Engineer: The binder covers a largely helical face of a Paenibacillus phage protein, where acidic side chains and a lysine border a hydrophobic patch.

The target: MGKLTDLDEAIFDYEGEHGRIPEKVIVSIKYFNELIKDPKARQAVILSHDGSLTIMGIPCEKKPKQTEDYIFE

The starting antibody Fv: VH: EVQLVESGAEVKKPGSSVKVSCKASGGFIRTYITTWVRQAPGQGLEWVGGFIHIMGTANYAQKFQGRVTITADESTSTAYMELTSLTSEDTAVYYCARIRFISGRDDNPWGQGTLVTVSS VL: DIQLTQSPSSLSASVGDRVTITCQASQDILDELNWYQQKPGKAPNLLIYDAKNLQTGVPSRFRGSGSGTDFTFTISSLQPEDIATYYCQQTWDFPYTFGQGTRLEIK

Backbone model:
């Protein structure tokens, strides 16, 4: 609980530093599974029928071997 | 420091429409929602809807669904709320505010309010 | 929609009194509740966010507590400038509803 809040704060900080939101978010499987437990994930996390995934409108990839919780591009 | 500045007061006839603007002097921050809240004379606060900047979508209270449209123009840093088919029950002050999308923290202060008076 | 019920709807108290206002949600909203103060002719002003966190610049006599469905807002020692209407708001789920308000007056 709170993993989506952590990502939200990181995106806020990224926008403050770069003047734009990230173009992509790459997450570990473990982090993603915890993130979707946040009740606001119902609105923030979108999985399209073609398999594409966004979090807070940002294209997202799940990377099984990633050790970092999330990486921005 | 961001200020939210709303358009001026309006007097409207029943059946017409109103479009209230809300300019964010520091620009939009994508992790916020620009929300619209109204208050009829002597009454409490009523949430109308909000625009989720990072997703480019709007959400409306069911009471207003079909009559309200909330949009944002990023190039002018201005959000809009349009309410159609006005009745005297829509007479209210309309405030804009911004709230963090995920955490729900209000980014005080609100706009100064726009009085919309609907009279025959 | 999530309904918020404030109690009492109005109250009068003396300067220096402890004032308590409650807000009850129709479902569990964890801690996603804001408290606002509104003076006549002015926009609401945020006092408390996430149930218990004091907004920057708000005097420490204001305090929020609770989680789940039952929330409490307290003024530890009422001051003359605290005459206002107080609202709770949930930000758990759209629409972000408000309580009906509590009008506070000084005796």

Analyst: Every structure and binding outcome here is computed, not measured. Numbering is sequential along each chain. HC and LC mark the binder's heavy and light chains, and unmarked residues are the target's.

Engineer: The first design makes HC Ile29→Ser and LC Phe94→Leu, replacing residues that rest against Phe12 and Gln43 respectively. Gain or loss?

Analyst: A large predicted gain, and it becomes the running best. HC Ser29 has no stable contact and LC Leu94 only grazes Gln43, but HC Arg100 gains a salt bridge to Glu15 and HC Ser103 a backbone hydrogen bond to Asp8. Smaller side chains may let CDR-H3 settle better, though neither mutation can be credited alone.

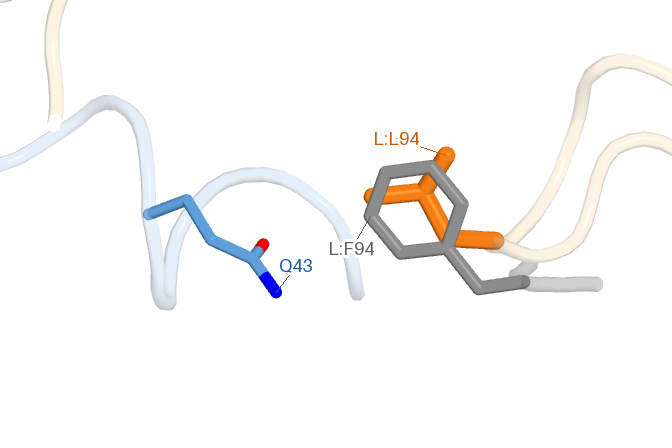
LC Phe94→Leu beside Gln43, with the old side chain overlaid in gray, the new in orange and the target in blue. These views use one predicted model apiece and draw its polar contacts as dashes; a bond that most other predictions lack is treated as absent in the text.

Engineer: HC Tyr32 just brushes Phe12. True or false: HC Tyr32→Val would boost affinity.

Analyst: False; predicted affinity falls sharply. Valine makes no lasting contact, and those new links to Glu15 and Asp8 disappear. The ring may brace neighbouring CDR-H3.

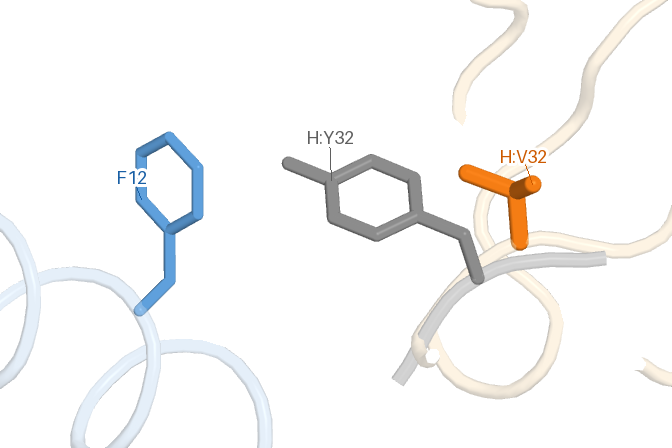
HC Tyr32→Val near Phe12.

Engineer: HC Ile54 touches Met56 and Gly57, and HC Ser103 hydrogen-bonds to Asp8. Are HC Ile54→Phe and HC Ser103→Thr worth keeping?

Analyst: Yes, modelled binding improves, and both join the running best. The phenylalanine spans Gln43, Ala44 and Met56, while the threonine keeps a hydrogen bond to Asp8 and nestles against it and Glu9. Together they probably bury more surface.

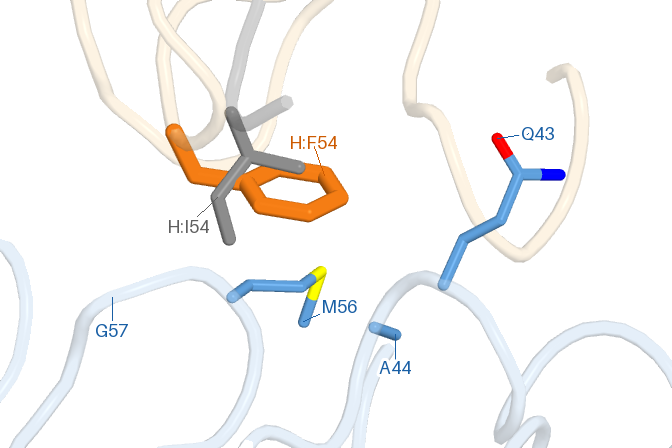
HC Ile54→Phe with Gln43, Ala44, Met56 and Gly57.

Engineer: HC Arg105 forms a salt bridge with Glu9 and leans on Phe12; LC Asp50 skims Thr5. Would HC Arg105→His with LC Asp50→Gly strengthen the grip?

Analyst: No, the predicted grip weakens. Neither replacement holds a contact. Histidine, shorter and mostly neutral, is probably a poor partner for Glu9, though the glycine may contribute.

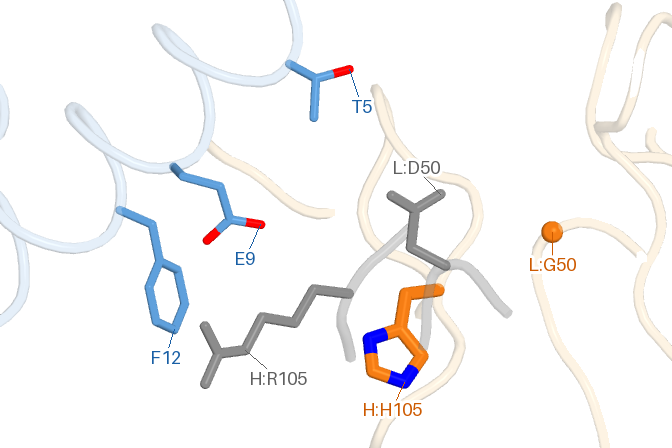
HC Arg105→His and LC Asp50→Gly with Thr5, Glu9 and Phe12.

Engineer: HC Thr103 engages Asp8 and Glu9, and framework residue LC Tyr49 grazes Glu9. Is HC Thr103→Asp with LC Tyr49→Ser a gain or a loss?

Analyst: A large computed loss. Both positions disengage and the binder shifts. Repulsion between the new carboxylate and the two target acids is a plausible contributor.

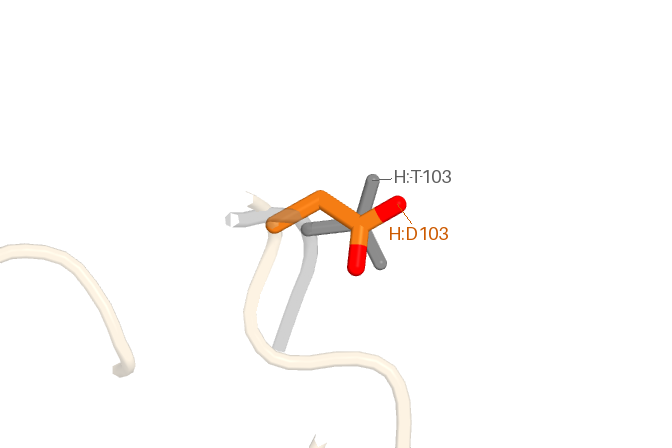
HC Thr103→Asp, overlaid on the new pose, with no target residue close enough to draw.

Engineer: True or false: HC Thr103→Asn with HC Arg105→Ile, replacing the pair that covers Asp8, Glu9 and Phe12, would raise affinity.

Analyst: False; expected affinity drops steeply. No reliable bound arrangement emerges, so there are no new contacts to interpret, although isoleucine cannot form arginine's salt bridge.

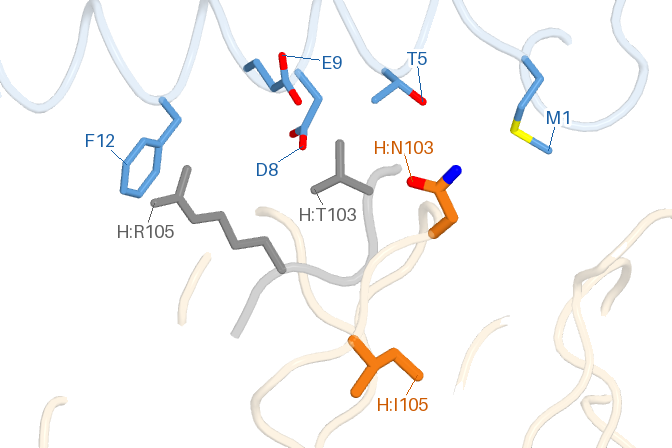
HC Thr103→Asn and HC Arg105→Ile with Thr5, Asp8, Glu9 and Phe12.

Engineer: HC Arg30 lies against Gly57 and hydrogen-bonds to its backbone. Is HC Arg30→His worth adopting?

Analyst: No, predicted binding declines. Histidine reaches Glu15, Ile21 and Met56 instead, while HC Thr31 and HC Arg100 lose their bonds to Glu15. The rearranged contacts seem a poor trade.

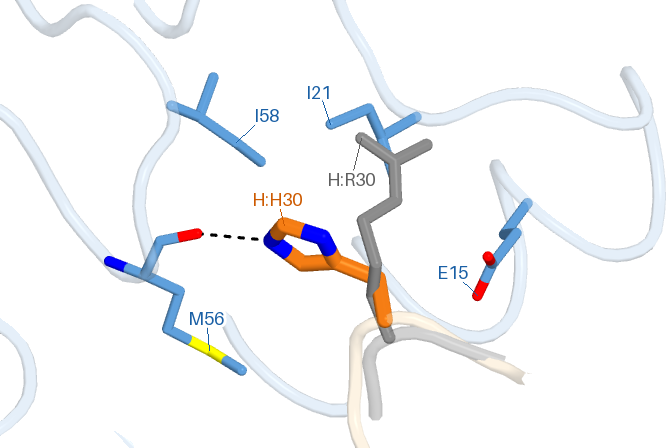
HC Arg30→His, overlaid on the new pose, with Glu15, Ile21, Met56 and Ile58.

Engineer: HC Phe101 rests on Gln43 and makes a backbone hydrogen bond to Lys40. Would HC Phe101→Leu tighten the hold?

Analyst: No, the modelled hold is much weaker. The backbone bond survives, but both this position and HC Phe54 lose Gln43. The flat ring may organize the packing around it.

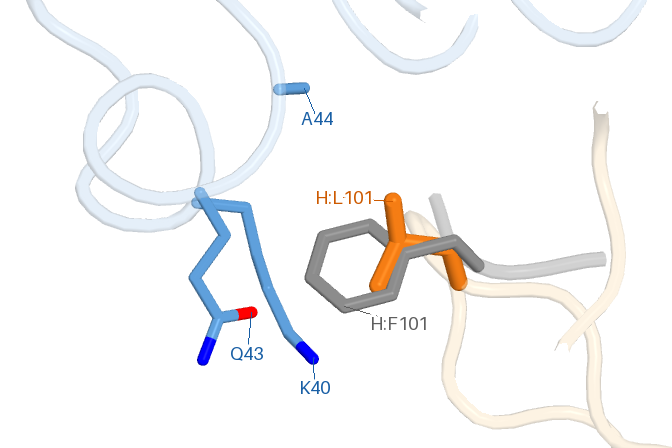
HC Phe101→Leu with Lys40, Gln43 and Ala44.

Engineer: HC Phe54 covers Gln43, Ala44 and Met56, while HC Arg105 holds Glu9 and Phe12. Do HC Phe54→Val and HC Arg105→Lys amount to a gain or a loss?

Analyst: A large predicted loss. Valine retains only Met56, and lysine scarcely reaches Glu9. Either could be responsible, but positive charge alone apparently does not preserve the salt bridge.

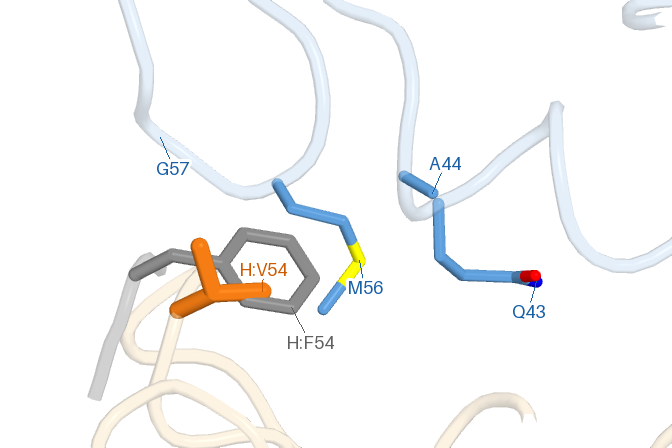
HC Phe54→Val with Gln43, Ala44, Met56 and Gly57.

Engineer: True or false: HC Phe54→Gly with HC Phe101→Trp, changing both rings that meet Gln43, would increase affinity.

Analyst: False; computed affinity is far lower. Tryptophan contacts Ala44 and Met56 but loses the Lys40 bond, glycine merely skims Met56 and Gly57, and the binder moves. One bigger ring seemingly cannot substitute for two.

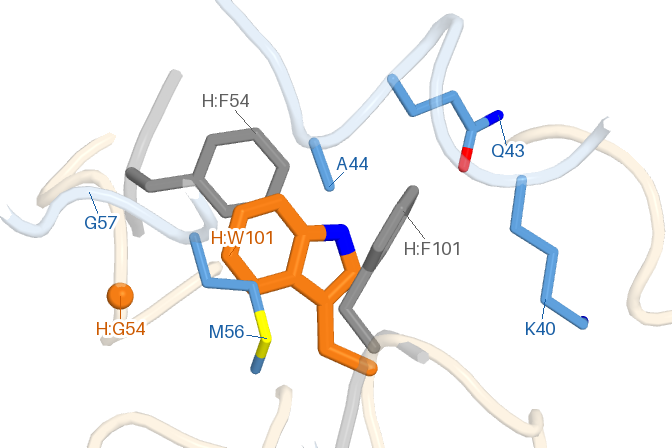
HC Phe54→Gly and HC Phe101→Trp with Lys40, Gln43, Ala44 and Met56.

Engineer: LC Glu32 forms a salt bridge with Lys40, which the HC Phe101 backbone also holds. Is HC Phe101→Leu with LC Glu32→Leu worth keeping?

Analyst: No, predicted binding declines greatly. HC Leu101 keeps its backbone bond and now touches Gln43 and Ala44, yet HC Phe54 again loses Gln43. LC Leu32 meets Lys40 without balancing its charge. Since HC Phe101→Leu is costly alone, the salt bridge's share is unclear.

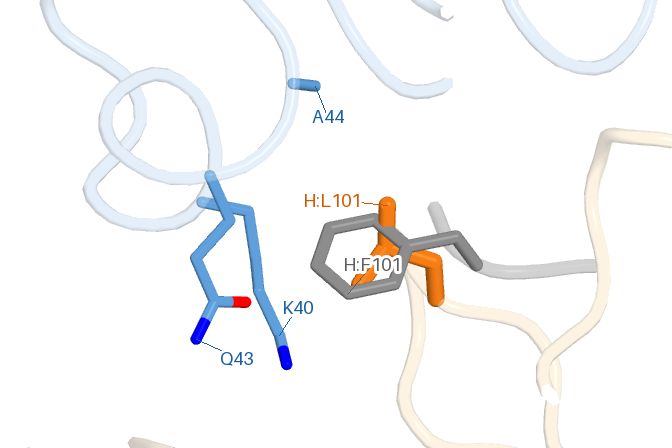
HC Phe101→Leu beside Lys40, Gln43 and Ala44.

Engineer: HC Ile102 sits among Leu4, Asp8 and Met56, its backbone bonded to Lys40. Would HC Ile102→Trp strengthen the grip?

Analyst: No, the modelled grip weakens greatly. Tryptophan additionally reaches Leu7, Leu35, Ala41, Ala44 and Ile55, but the Lys40 bond goes, as do those from HC Arg30 to Gly57 and HC Thr31 to Glu15. Its bulk probably disturbs the surrounding fit.

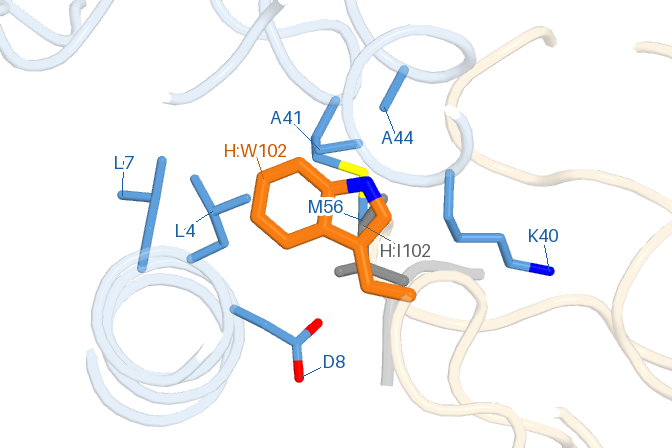
HC Ile102→Trp with Leu4, Leu7, Asp8, Lys40 and Met56.

Engineer: HC Thr31 bonds to Glu15 and shares Met56 with HC Ile102. Is HC Thr31→Ser with HC Ile102→Phe a gain or a loss?

Analyst: A large loss is predicted. Serine only brushes Asp8, and phenylalanine lies on Ala44 and Met56, giving up Leu4, Asp8 and Lys40. An aromatic again seems ill-shaped here, although the serine may also matter.

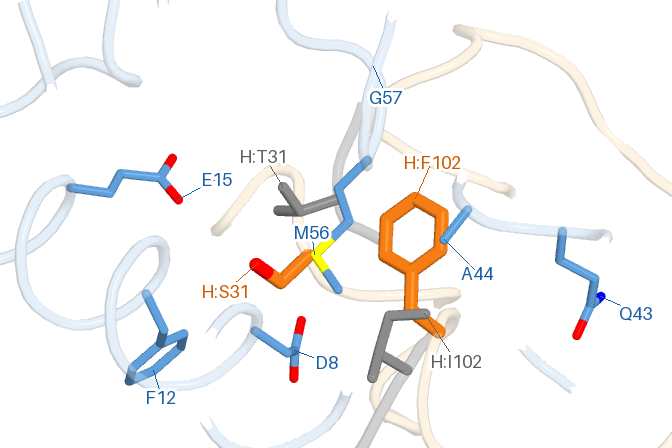
HC Thr31→Ser and HC Ile102→Phe with Asp8, Glu15, Ala44 and Met56.

Engineer: HC Arg105 pairs with Glu9 and, like HC Asp107, touches Phe12. True or false: HC Arg105→Tyr with HC Asp107→Gly would boost affinity.

Analyst: False; expected affinity falls a long way. Neither new residue stays in contact, so the pair probably costs both charge pairing and cover for Phe12.

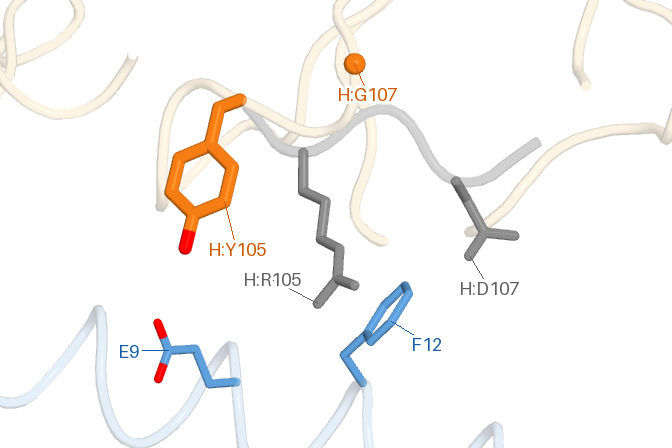
HC Arg105→Tyr and HC Asp107→Gly with Glu9 and Phe12.

Engineer: HC Asp106 has no stable target contact. Is HC Asp106→Gly worth adopting?

Analyst: Yes, predicted binding improves, and it enters the running best. Glycine has no stable contact either, so contacts don't explain this. It may ease the loop's turn, or help by removing negative charge near an acidic surface.

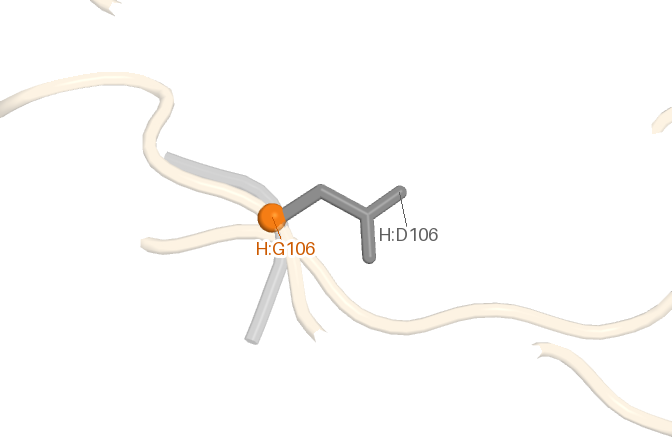
HC Asp106→Gly, with no target residue close enough to draw.

Engineer: HC Arg30 still holds Gly57, and HC Phe54 covers Gln43, Ala44 and Met56. Would HC Arg30→Tyr with HC Phe54→Val strengthen binding?

Analyst: No, computed binding is much weaker. Tyrosine lies against Met56 and Gly57 without the hydrogen bond, and valine again reaches only Met56. Both losses may count.

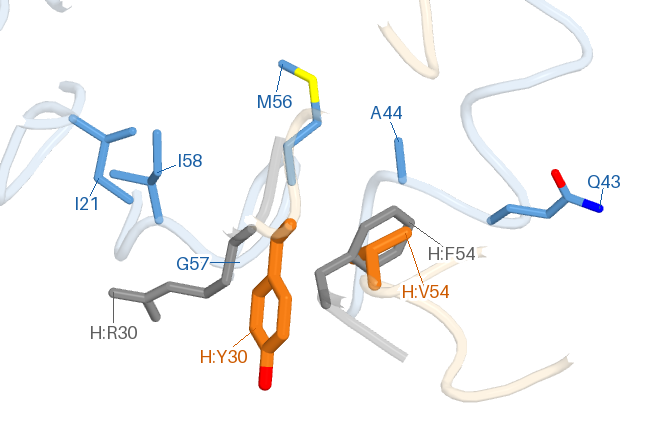
HC Arg30→Tyr and HC Phe54→Val with Gln43, Ala44, Met56 and Gly57.

Engineer: Which design is best overall?

Analyst: The one carrying HC Ile29→Ser, HC Ile54→Phe, HC Ser103→Thr, HC Asp106→Gly and LC Phe94→Leu. It is predicted to bind far better than the start, with a confidently modelled interface.

Its sequence: VH: EVQLVESGAEVKKPGSSVKVSCKASGGFSRTYITTWVRQAPGQGLEWVGGFIHFMGTANYAQKFQGRVTITADESTSTAYMELTSLTSEDTAVYYCARIRFITGRGDNPWGQGTLVTVSS VL: DIQLTQSPSSLSASVGDRVTITCQASQDILDELNWYQQKPGKAPNLLIYDAKNLQTGVPSRFRGSGSGTDFTFTISSLQPEDIATYYCQQTWDLPYTFGQGTRLEIK

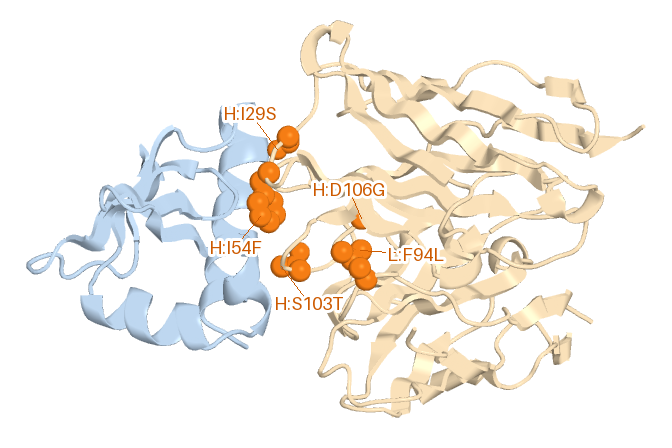
The final complex, target pale blue and binder pale orange, with side chains that differ from the start as orange spheres.

Engineer: What does this target want from a binder?

Analyst: The predictions favor a CDR-H3 that complements the acidic helix: HC Arg100 pairing with Asp8 and Glu15, HC Arg105 with Glu9, both covering Phe12, and a small hydroxyl residue, HC Thr103, at Asp8.

Around Gln43, Ala44 and Met56, they favor the rings of HC Phe54 and HC Phe101 beside a compact, branched HC Ile102. Lys40 is held by LC Glu32 and the backbones of HC Phe101, HC Ile102 and LC Thr91. At the edges, HC Arg30 bonds to Gly57, HC Thr31 bonds to Glu15, and LC Trp92 covers Pro39.

They prefer glycine to aspartate at HC position 106, and disfavor aromatics in place of HC Ile102, even when contacts multiply, or trimming HC Tyr32 or HC Phe101. On the less certain evidence of paired mutations, they also argue against shrinking HC Phe54, replacing HC Arg105, or putting an acid opposite Asp8 and Glu9.